Client: My target is putative prefoldin subunit 2 from Pentapetalae: MAGKVEGDGKEPINEQAVANIYGAIRSEINQIYSKITELEMEVSEHSLVINAIQPLDPSRRCYRMIGGVLVERTIKEVLPAVQRNKEGLEEVIARLNEALEKKKKELVALHREFL

The starting binder is a nanobody: EVQLVESGGGLVQPGGSLRLSCAASGRTSSIYGMAWFRQAPGQEREFVAGIGWRVGIILYADSVRGRFTNSRDNSKNTLYLQMNSLRAEDTAVYYCAAATRFGLGLFESRKIYDYWGQGTLVTVSS

Predicted starting complex, target first:
Amino acid sequence: MAGKVEGDGKEPINEQAVANIYGAIRSEINQIYSKITELEMEVSEHSLVINAIQPLDPSRRCYRMIGGVLVERTIKEVLPAVQRNKEGLEEVIARLNEALEKKKKELVALHREFL
Amino acid sequence: EVQLVESGGGLVQPGGSLRLSCAASGRTSSIYGMAWFRQAPGQEREFVAGIGWRVGIILYADSVRGRFTNSRDNSKNTLYLQMNSLRAEDTAVYYCAAATRFGLGLFESRKIYDYWGQGTLVTVSS
Repeated sequence: MAGKVEGDGKEPINEQAVANIYGAIRSEINQIYSKITELEMEVSEHSLVINAIQPLDPSRRCYRMIGGVLVERTIKEVLPAVQRNKEGLEEVIARLNEALEKKKKELVALHREFL
Repeated sequence: EVQLVESGGGLVQPGGSLRLSCAASGRTSSIYGMAWFRQAPGQEREFVAGIGWRVGIILYADSVRGRFTNSRDNSKNTLYLQMNSLRAEDTAVYYCAAATRFGLGLFESRKIYDYWGQGTLVTVSS
């Protein structure tokens, strides 16, 4: 059975192109995960500050650093603001977890189709 | 572990100024808050000023509000205390403290701070 090998008559899938796409998706997954970890640390700091100031007299004065400017506030004013910031961070984390799950599904689909 | 080293203490006349520094090293990413406390002879340590490390909330004891300014330099992991209009009653050993434990109580309470520096002496005397 010489010379005319029909077993490879179809064009081969470009394995390097698929590998590059796979690597790009994996890199993006790692970036999302790293960002989630960073934001979770920031949420923890907000919780620490909330726990530390929540028992204080609501009229007690403090300062808040906003864009490099110190602004005098009371605990009554600051506590809800820190709580809202924490909630905002938690919402971003939730959206990043959704994006992470979407990227994981893209990776599985690529593996099933080409690998 | 976190290590804290204070510096900048000294002798100053009433009405004078000093700037204290607290250099933090080690696992500084675990710090959630930092504060200055002071202790005069025969007295308990008292809260002077505190700062949420990333949140940017600054709290002062009433006795120093308007005279002392707490600030930080993230590039050097350093907390500063600028002390102006110093009085004899400000004479004390000043301690830097860091909180790395989550969820433990009042911001001005010694209990939430699990790392402490060695202290730096400030003497205000004519």

Where do they meet?

Consultant: Numbering each chain sequentially, the nanobody's CDR2 loop pairs its backbone with target strand residues Tyr63 and Met65 and reaches helical residues including Val49, Val78 and Val82. CDR1 lies against target Glu45 and Leu48, while CDR3 meets target Ala52, Pro55, Leu56 and Arg60. All structures and binding outcomes here are computed predictions, not laboratory measurements.

Client: What happens with binder Ile58 to Leu plus Glu108 to Asp?

Consultant: Ile58 shares a backbone hydrogen bond with target Tyr63, and Glu108 forms a salt bridge with target Arg60. The variant is a better predicted binder and becomes the current lead. Both interactions persist, and Leu58 adds packing against target Tyr63 and Leu70, although binder Arg54 and Leu59 each lose a contact. The added packing or the shorter acid may help.

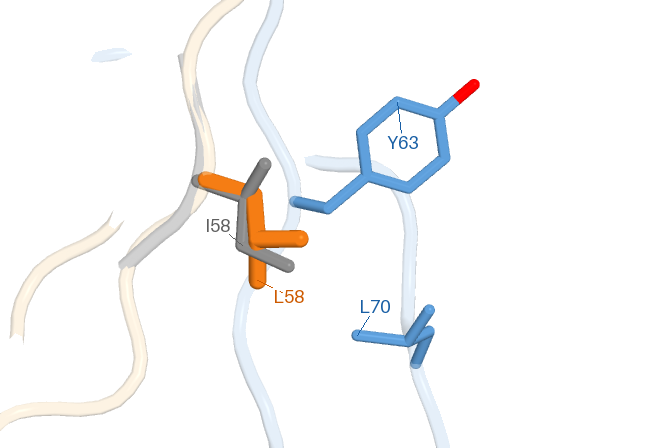
Ile58 to Leu beside target Tyr63 and Leu70, with the old side chain gray, the new one orange and target residues blue. Only one of the repeated predictions is pictured each time, with dashes for its possible hydrogen bonds; the text goes by what most predictions agree on, which may be fewer bonds.

Client: And Asp108 to Pro on that lead?

Consultant: Asp108 pairs with target Arg60. Proline gives a much poorer predicted binder, which cannot be placed reliably. Losing the charge or constraining the backbone could be responsible.

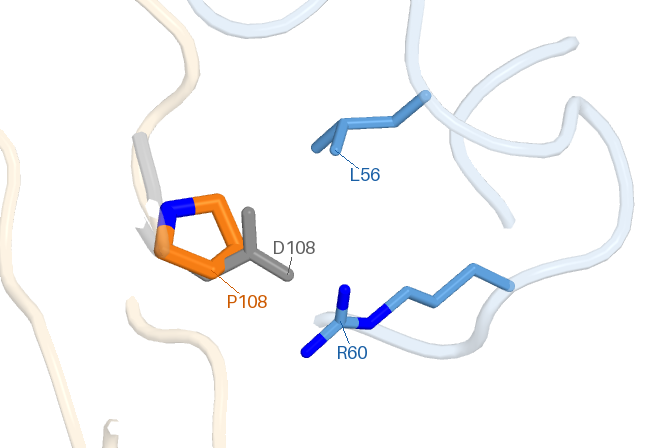
Asp108 to Pro, overlaid on the earlier pose, near target Leu56 and Arg60.

Client: How about Val55 to Phe?

Consultant: This CDR2 valine nestles among target His46, Val49 and Val82. Predicted binding is far poorer, with no dependable pose. The ring is probably too large for that space.

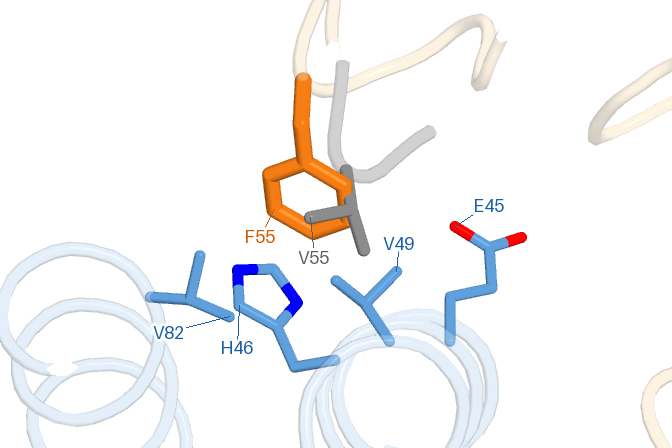
Val55 to Phe with target Glu45, His46, Val49 and Val82.

Client: What if Ile31 to Val accompanies Val55 to Phe?

Consultant: Ile31 in CDR1 only grazes target Glu45, while Val55 sits between the target helices. This too is a much poorer predicted binder, its position uncertain. The phenylalanine could account for that by itself.

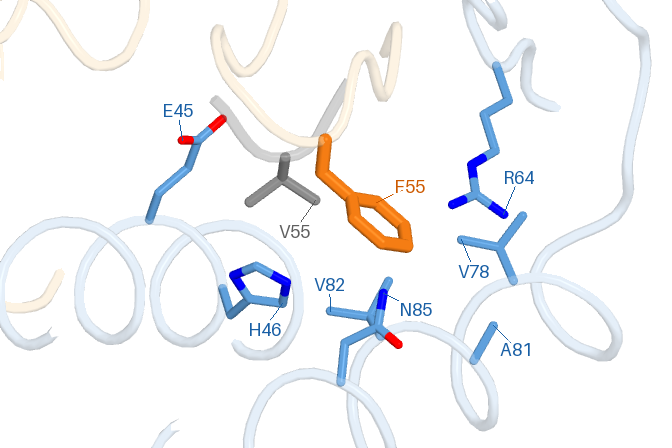
Val55 to Phe amid target residues including His46, Val78 and Val82.

Client: What about Tyr32 to Leu with Asp108 to Glu?

Consultant: Tyr32 in CDR1 rests on target Glu45 and Leu48, and Asp108 bridges to target Arg60. The pair makes a far poorer predicted binder, without a trustworthy pose. Leucine may cover the helix less well than a flat ring, but both replacements could contribute.

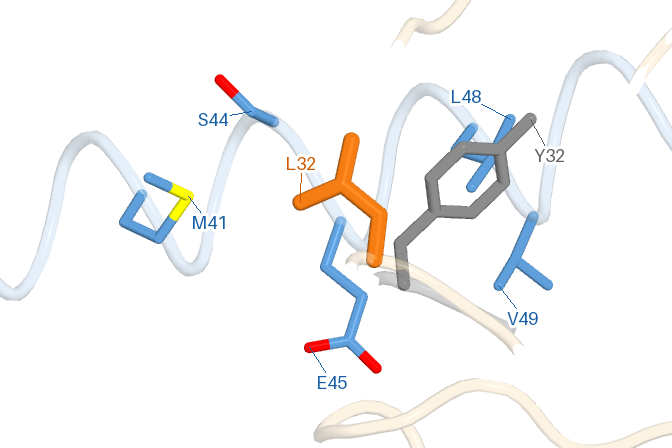
Tyr32 to Leu near target Glu45, Leu48 and Val49.

Client: And Ile57 to Tyr with Leu59 to Asn?

Consultant: In CDR2, Ile57 contacts target Arg64, Val78 and Val82, and Leu59 leans on target Arg60. The result is a much poorer predicted binder with no clear placement. Crowding at 57 and lost hydrophobic contact at 59 are both plausible.

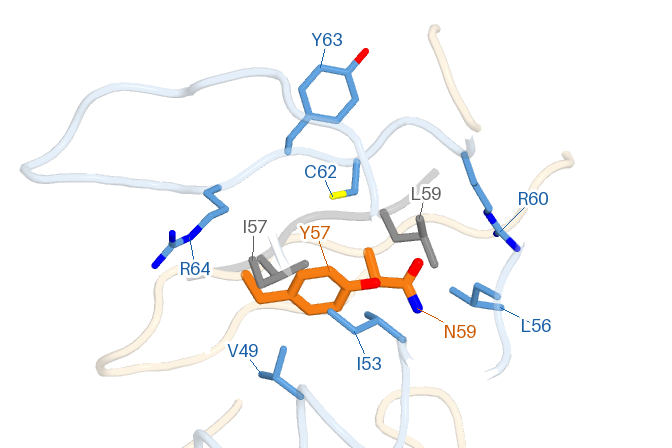
Ile57 to Tyr and Leu59 to Asn, with target residues including Arg60, Cys62 and Arg64.

Client: How does Arg54 to His with Leu58 to Met fare?

Consultant: Arg54 in CDR2 touches target Glu42 and forms a salt bridge with Glu45; Leu58 lies against target Tyr63 and Leu70. Predicted binding is much poorer, and the pose is unresolved. Histidine, shorter and mostly neutral, probably cannot keep the bridge, though methionine may share the blame.

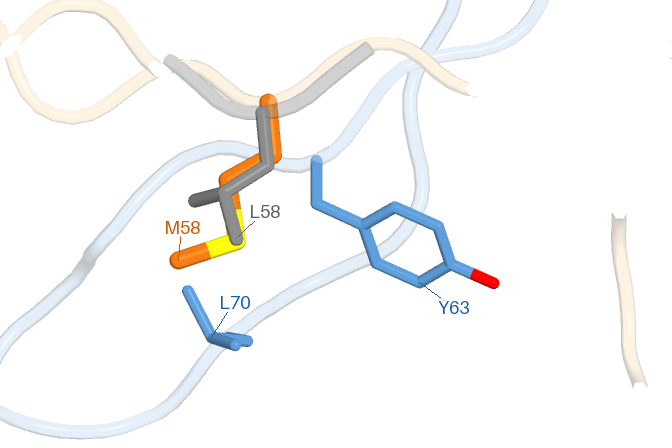
Leu58 to Met beside target Tyr63 and Leu70.

Client: What does Ile57 to Asp do?

Consultant: Ile57 meets target Arg64, Val78 and Val82. Aspartate makes a far poorer predicted binder, lacking a reliable pose. Burying a charge against valines is likely costly, even with an arginine nearby.

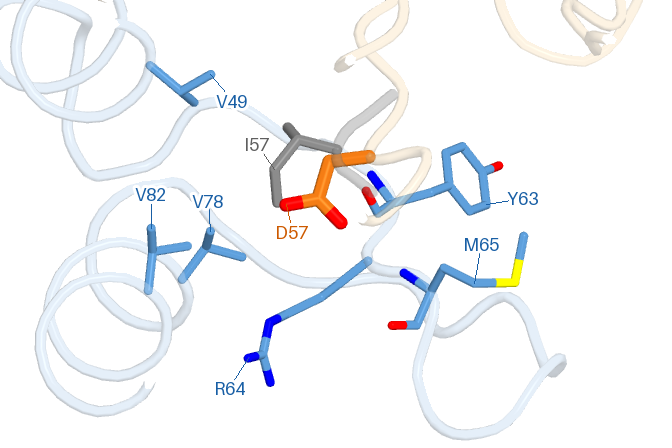
Ile57 to Asp, overlaid on the earlier pose, near target Arg64, Val78 and Val82.

Client: And Asp108 to Glu alone?

Consultant: Asp108 holds the salt bridge to target Arg60. Restoring glutamate gives a poorer predicted binder. The bridge survives, while binder Arg54 loses contact with target Glu42. This supports a role for aspartate in the first gain, perhaps because a shorter chain gives up less freedom on pairing.

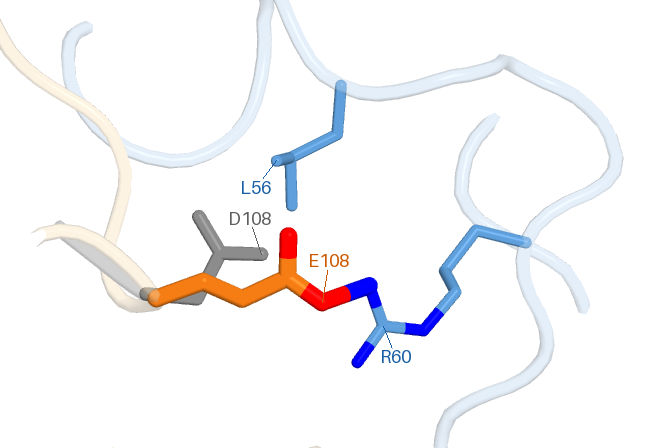
Asp108 to Glu with target Leu56 and Arg60.

Client: What about Phe107 to Leu?

Consultant: Phe107 in CDR3 covers target Ala52 and Ile53 and shares a backbone hydrogen bond with that alanine. The variant is a much poorer predicted binder and has no convincing placement. Leucine is also hydrophobic, so the ring's size and shape probably matter.

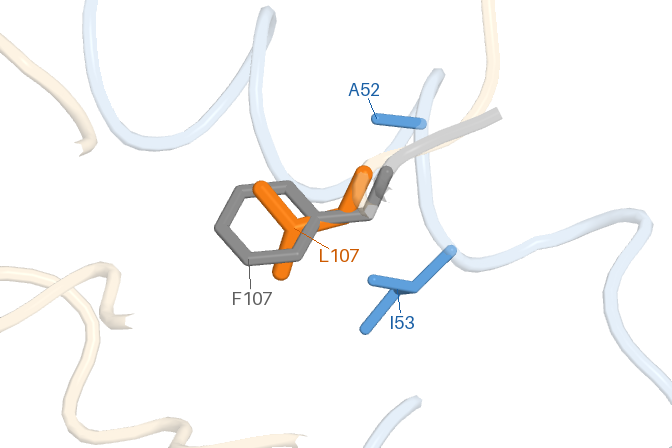
Phe107 to Leu beside target Ala52 and Ile53.

Client: How about Ile57 to Leu with Phe102 to Val?

Consultant: Ile57 touches target Arg64, Val78 and Val82, and Phe102 in CDR3 touches target Leu48. Predicted binding is about unchanged, so the current lead stays. Leu57 shifts to target Ile53 and Cys62, Val102 still reaches Leu48, and binder Val55 gains a backbone hydrogen bond to target Arg64. The gains and losses seem to balance.

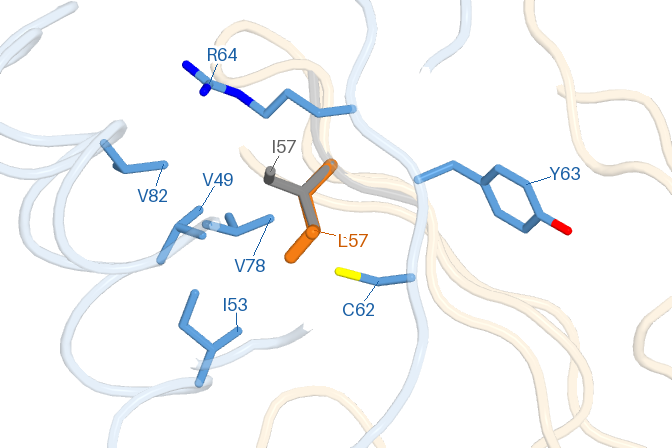
Ile57 to Leu among target residues including Ile53, Cys62, Val78 and Val82.

Client: And Tyr32 to His with Gly56 to Ala?

Consultant: Tyr32 lies on target Glu45 and Leu48, while Gly56 in CDR2 bonds backbone to backbone with target Met65. Together they yield a far poorer predicted binder whose pose is uncertain. A methyl group might disturb the backbone pairing, or histidine might cover the helix less well.

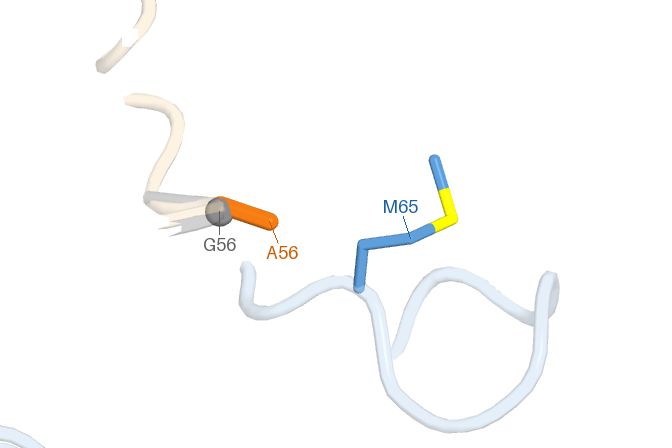
Gly56 to Ala beside target Met65.

Client: What happens with Tyr32 to Trp plus Val55 to Arg?

Consultant: Tyr32 contacts target Glu45 and Leu48, and Val55 contacts target His46, Val49 and Val82. This is a much poorer predicted binder, with no reliable arrangement. Arginine probably suits valine's compact, largely nonpolar site badly; tryptophan's own effect is unknown.

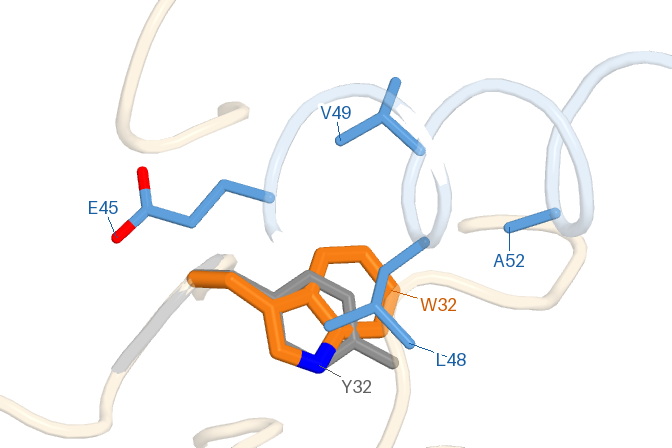
Tyr32 to Trp, overlaid on the earlier pose, near target Glu45, Leu48, Val49 and Ala52.

Client: What about Gly33 to Ile?

Consultant: Gly33 in CDR1 has no consistent target contact. Isoleucine makes a better predicted binder, which becomes the current lead. It brushes target Val49 and Ala52, while binder Arg54 loses its contact with target Glu42. It may fill a gap or steady the loop, but such light contacts hardly explain the gain.

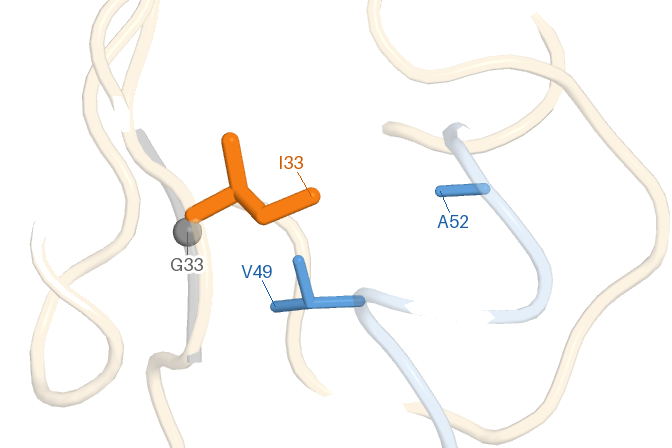
Gly33 to Ile beside target Val49 and Ala52.

Client: From there, how does Ile33 to Tyr with Phe102 to Tyr fare?

Consultant: Ile33 just reaches target Val49 and Ala52, and Phe102 rests on target Leu48. The variant is a far poorer predicted binder. Tyr102 keeps the Leu48 contact, but Tyr33 finds no stable partner, and binder Leu59 loses target Arg60. The ring at 33 may fit badly, though the added hydroxyl at 102 could also matter.

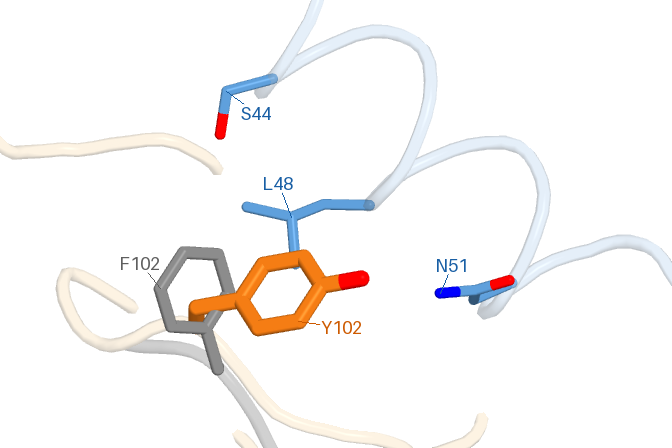
Phe102 to Tyr with target Ser44, Leu48 and Asn51.

Client: And binder Gly52 to Ala with Arg101 to Pro?

Consultant: Neither Gly52 in CDR2 nor Arg101 in CDR3 touches the target steadily. This variant is a better predicted binder and takes over as the current lead. Binder Ala52 and Tyr32 now meet target Val49, and Pro101 contacts target Leu48 in place of Phe102. Closer nonpolar coverage of the helix likely helps, but neither replacement can be credited alone.

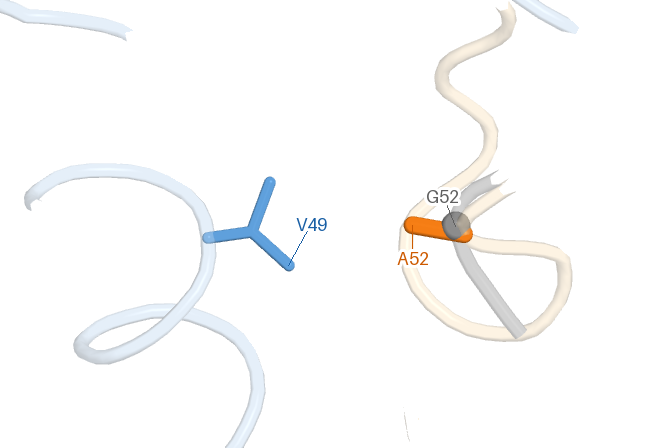
Binder Gly52 to Ala beside target Val49.

Client: What about Val55 to Thr with Leu59 to Tyr?

Consultant: Val55 sits among target His46, Val49 and Val82, and Leu59 lies against target Arg60 and Cys62. Predicted binding is much poorer, with no dependable pose. Threonine resembles valine in shape, so its polarity may hurt, or tyrosine may crowd the strand.

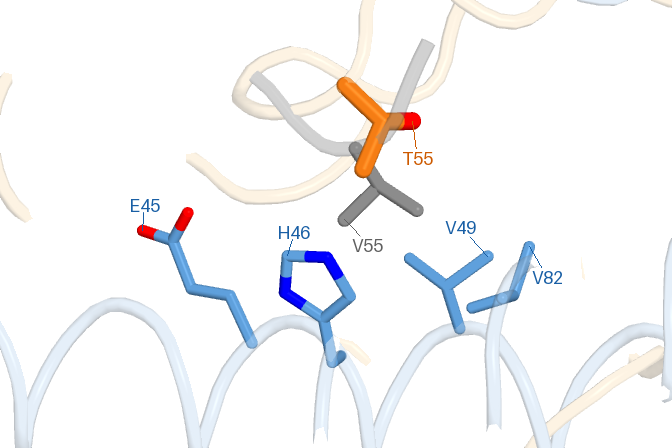
Val55 to Thr, overlaid on the earlier pose, near target Glu45, His46, Val49 and Val82.

Client: Which design comes out best overall?

Consultant: The current lead, carrying Gly33 to Ile, Gly52 to Ala, Ile58 to Leu, Arg101 to Pro and Glu108 to Asp. It is a far better predicted binder than the start, with a confidently modelled interface. Its sequence is: EVQLVESGGGLVQPGGSLRLSCAASGRTSSIYIMAWFRQAPGQEREFVAGIAWRVGILLYADSVRGRFTNSRDNSKNTLYLQMNSLRAEDTAVYYCAAATPFGLGLFDSRKIYDYWGQGTLVTVSS

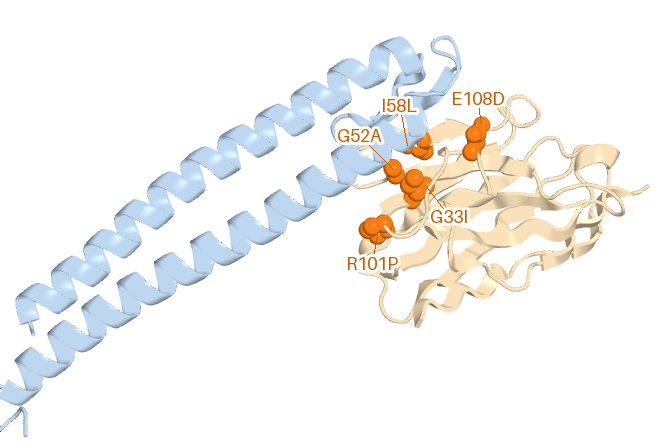
The final complex, with the target pale blue, the binder pale orange and side chains that differ from the start as orange spheres.

Client: So what does this target want from a binder?

Consultant: The predictions favor a CDR2 that pairs its backbone with the target strand through Gly56 and Leu58, with compact valine at 55, isoleucine or leucine at 57, and leucine at 59. Over the target helix from Leu48 to Ile53, they favor the binder's aromatic Tyr32 and Phe107, supplemented by nonpolar Ile33 and the combination of Ala52 and Pro101. Salt bridges complete the interface: binder Arg54 to target Glu45, binder Arg65 to target Glu72, and binder Asp108, preferred over glutamate, to target Arg60.

They argue against a bulky ring at binder position 55, an acid at 57, leucine at 107 and proline at 108. Replacements at 32, 54, 56 and 59 fare badly only in pairs here, never being tried alone, so the case for keeping those residues is less certain.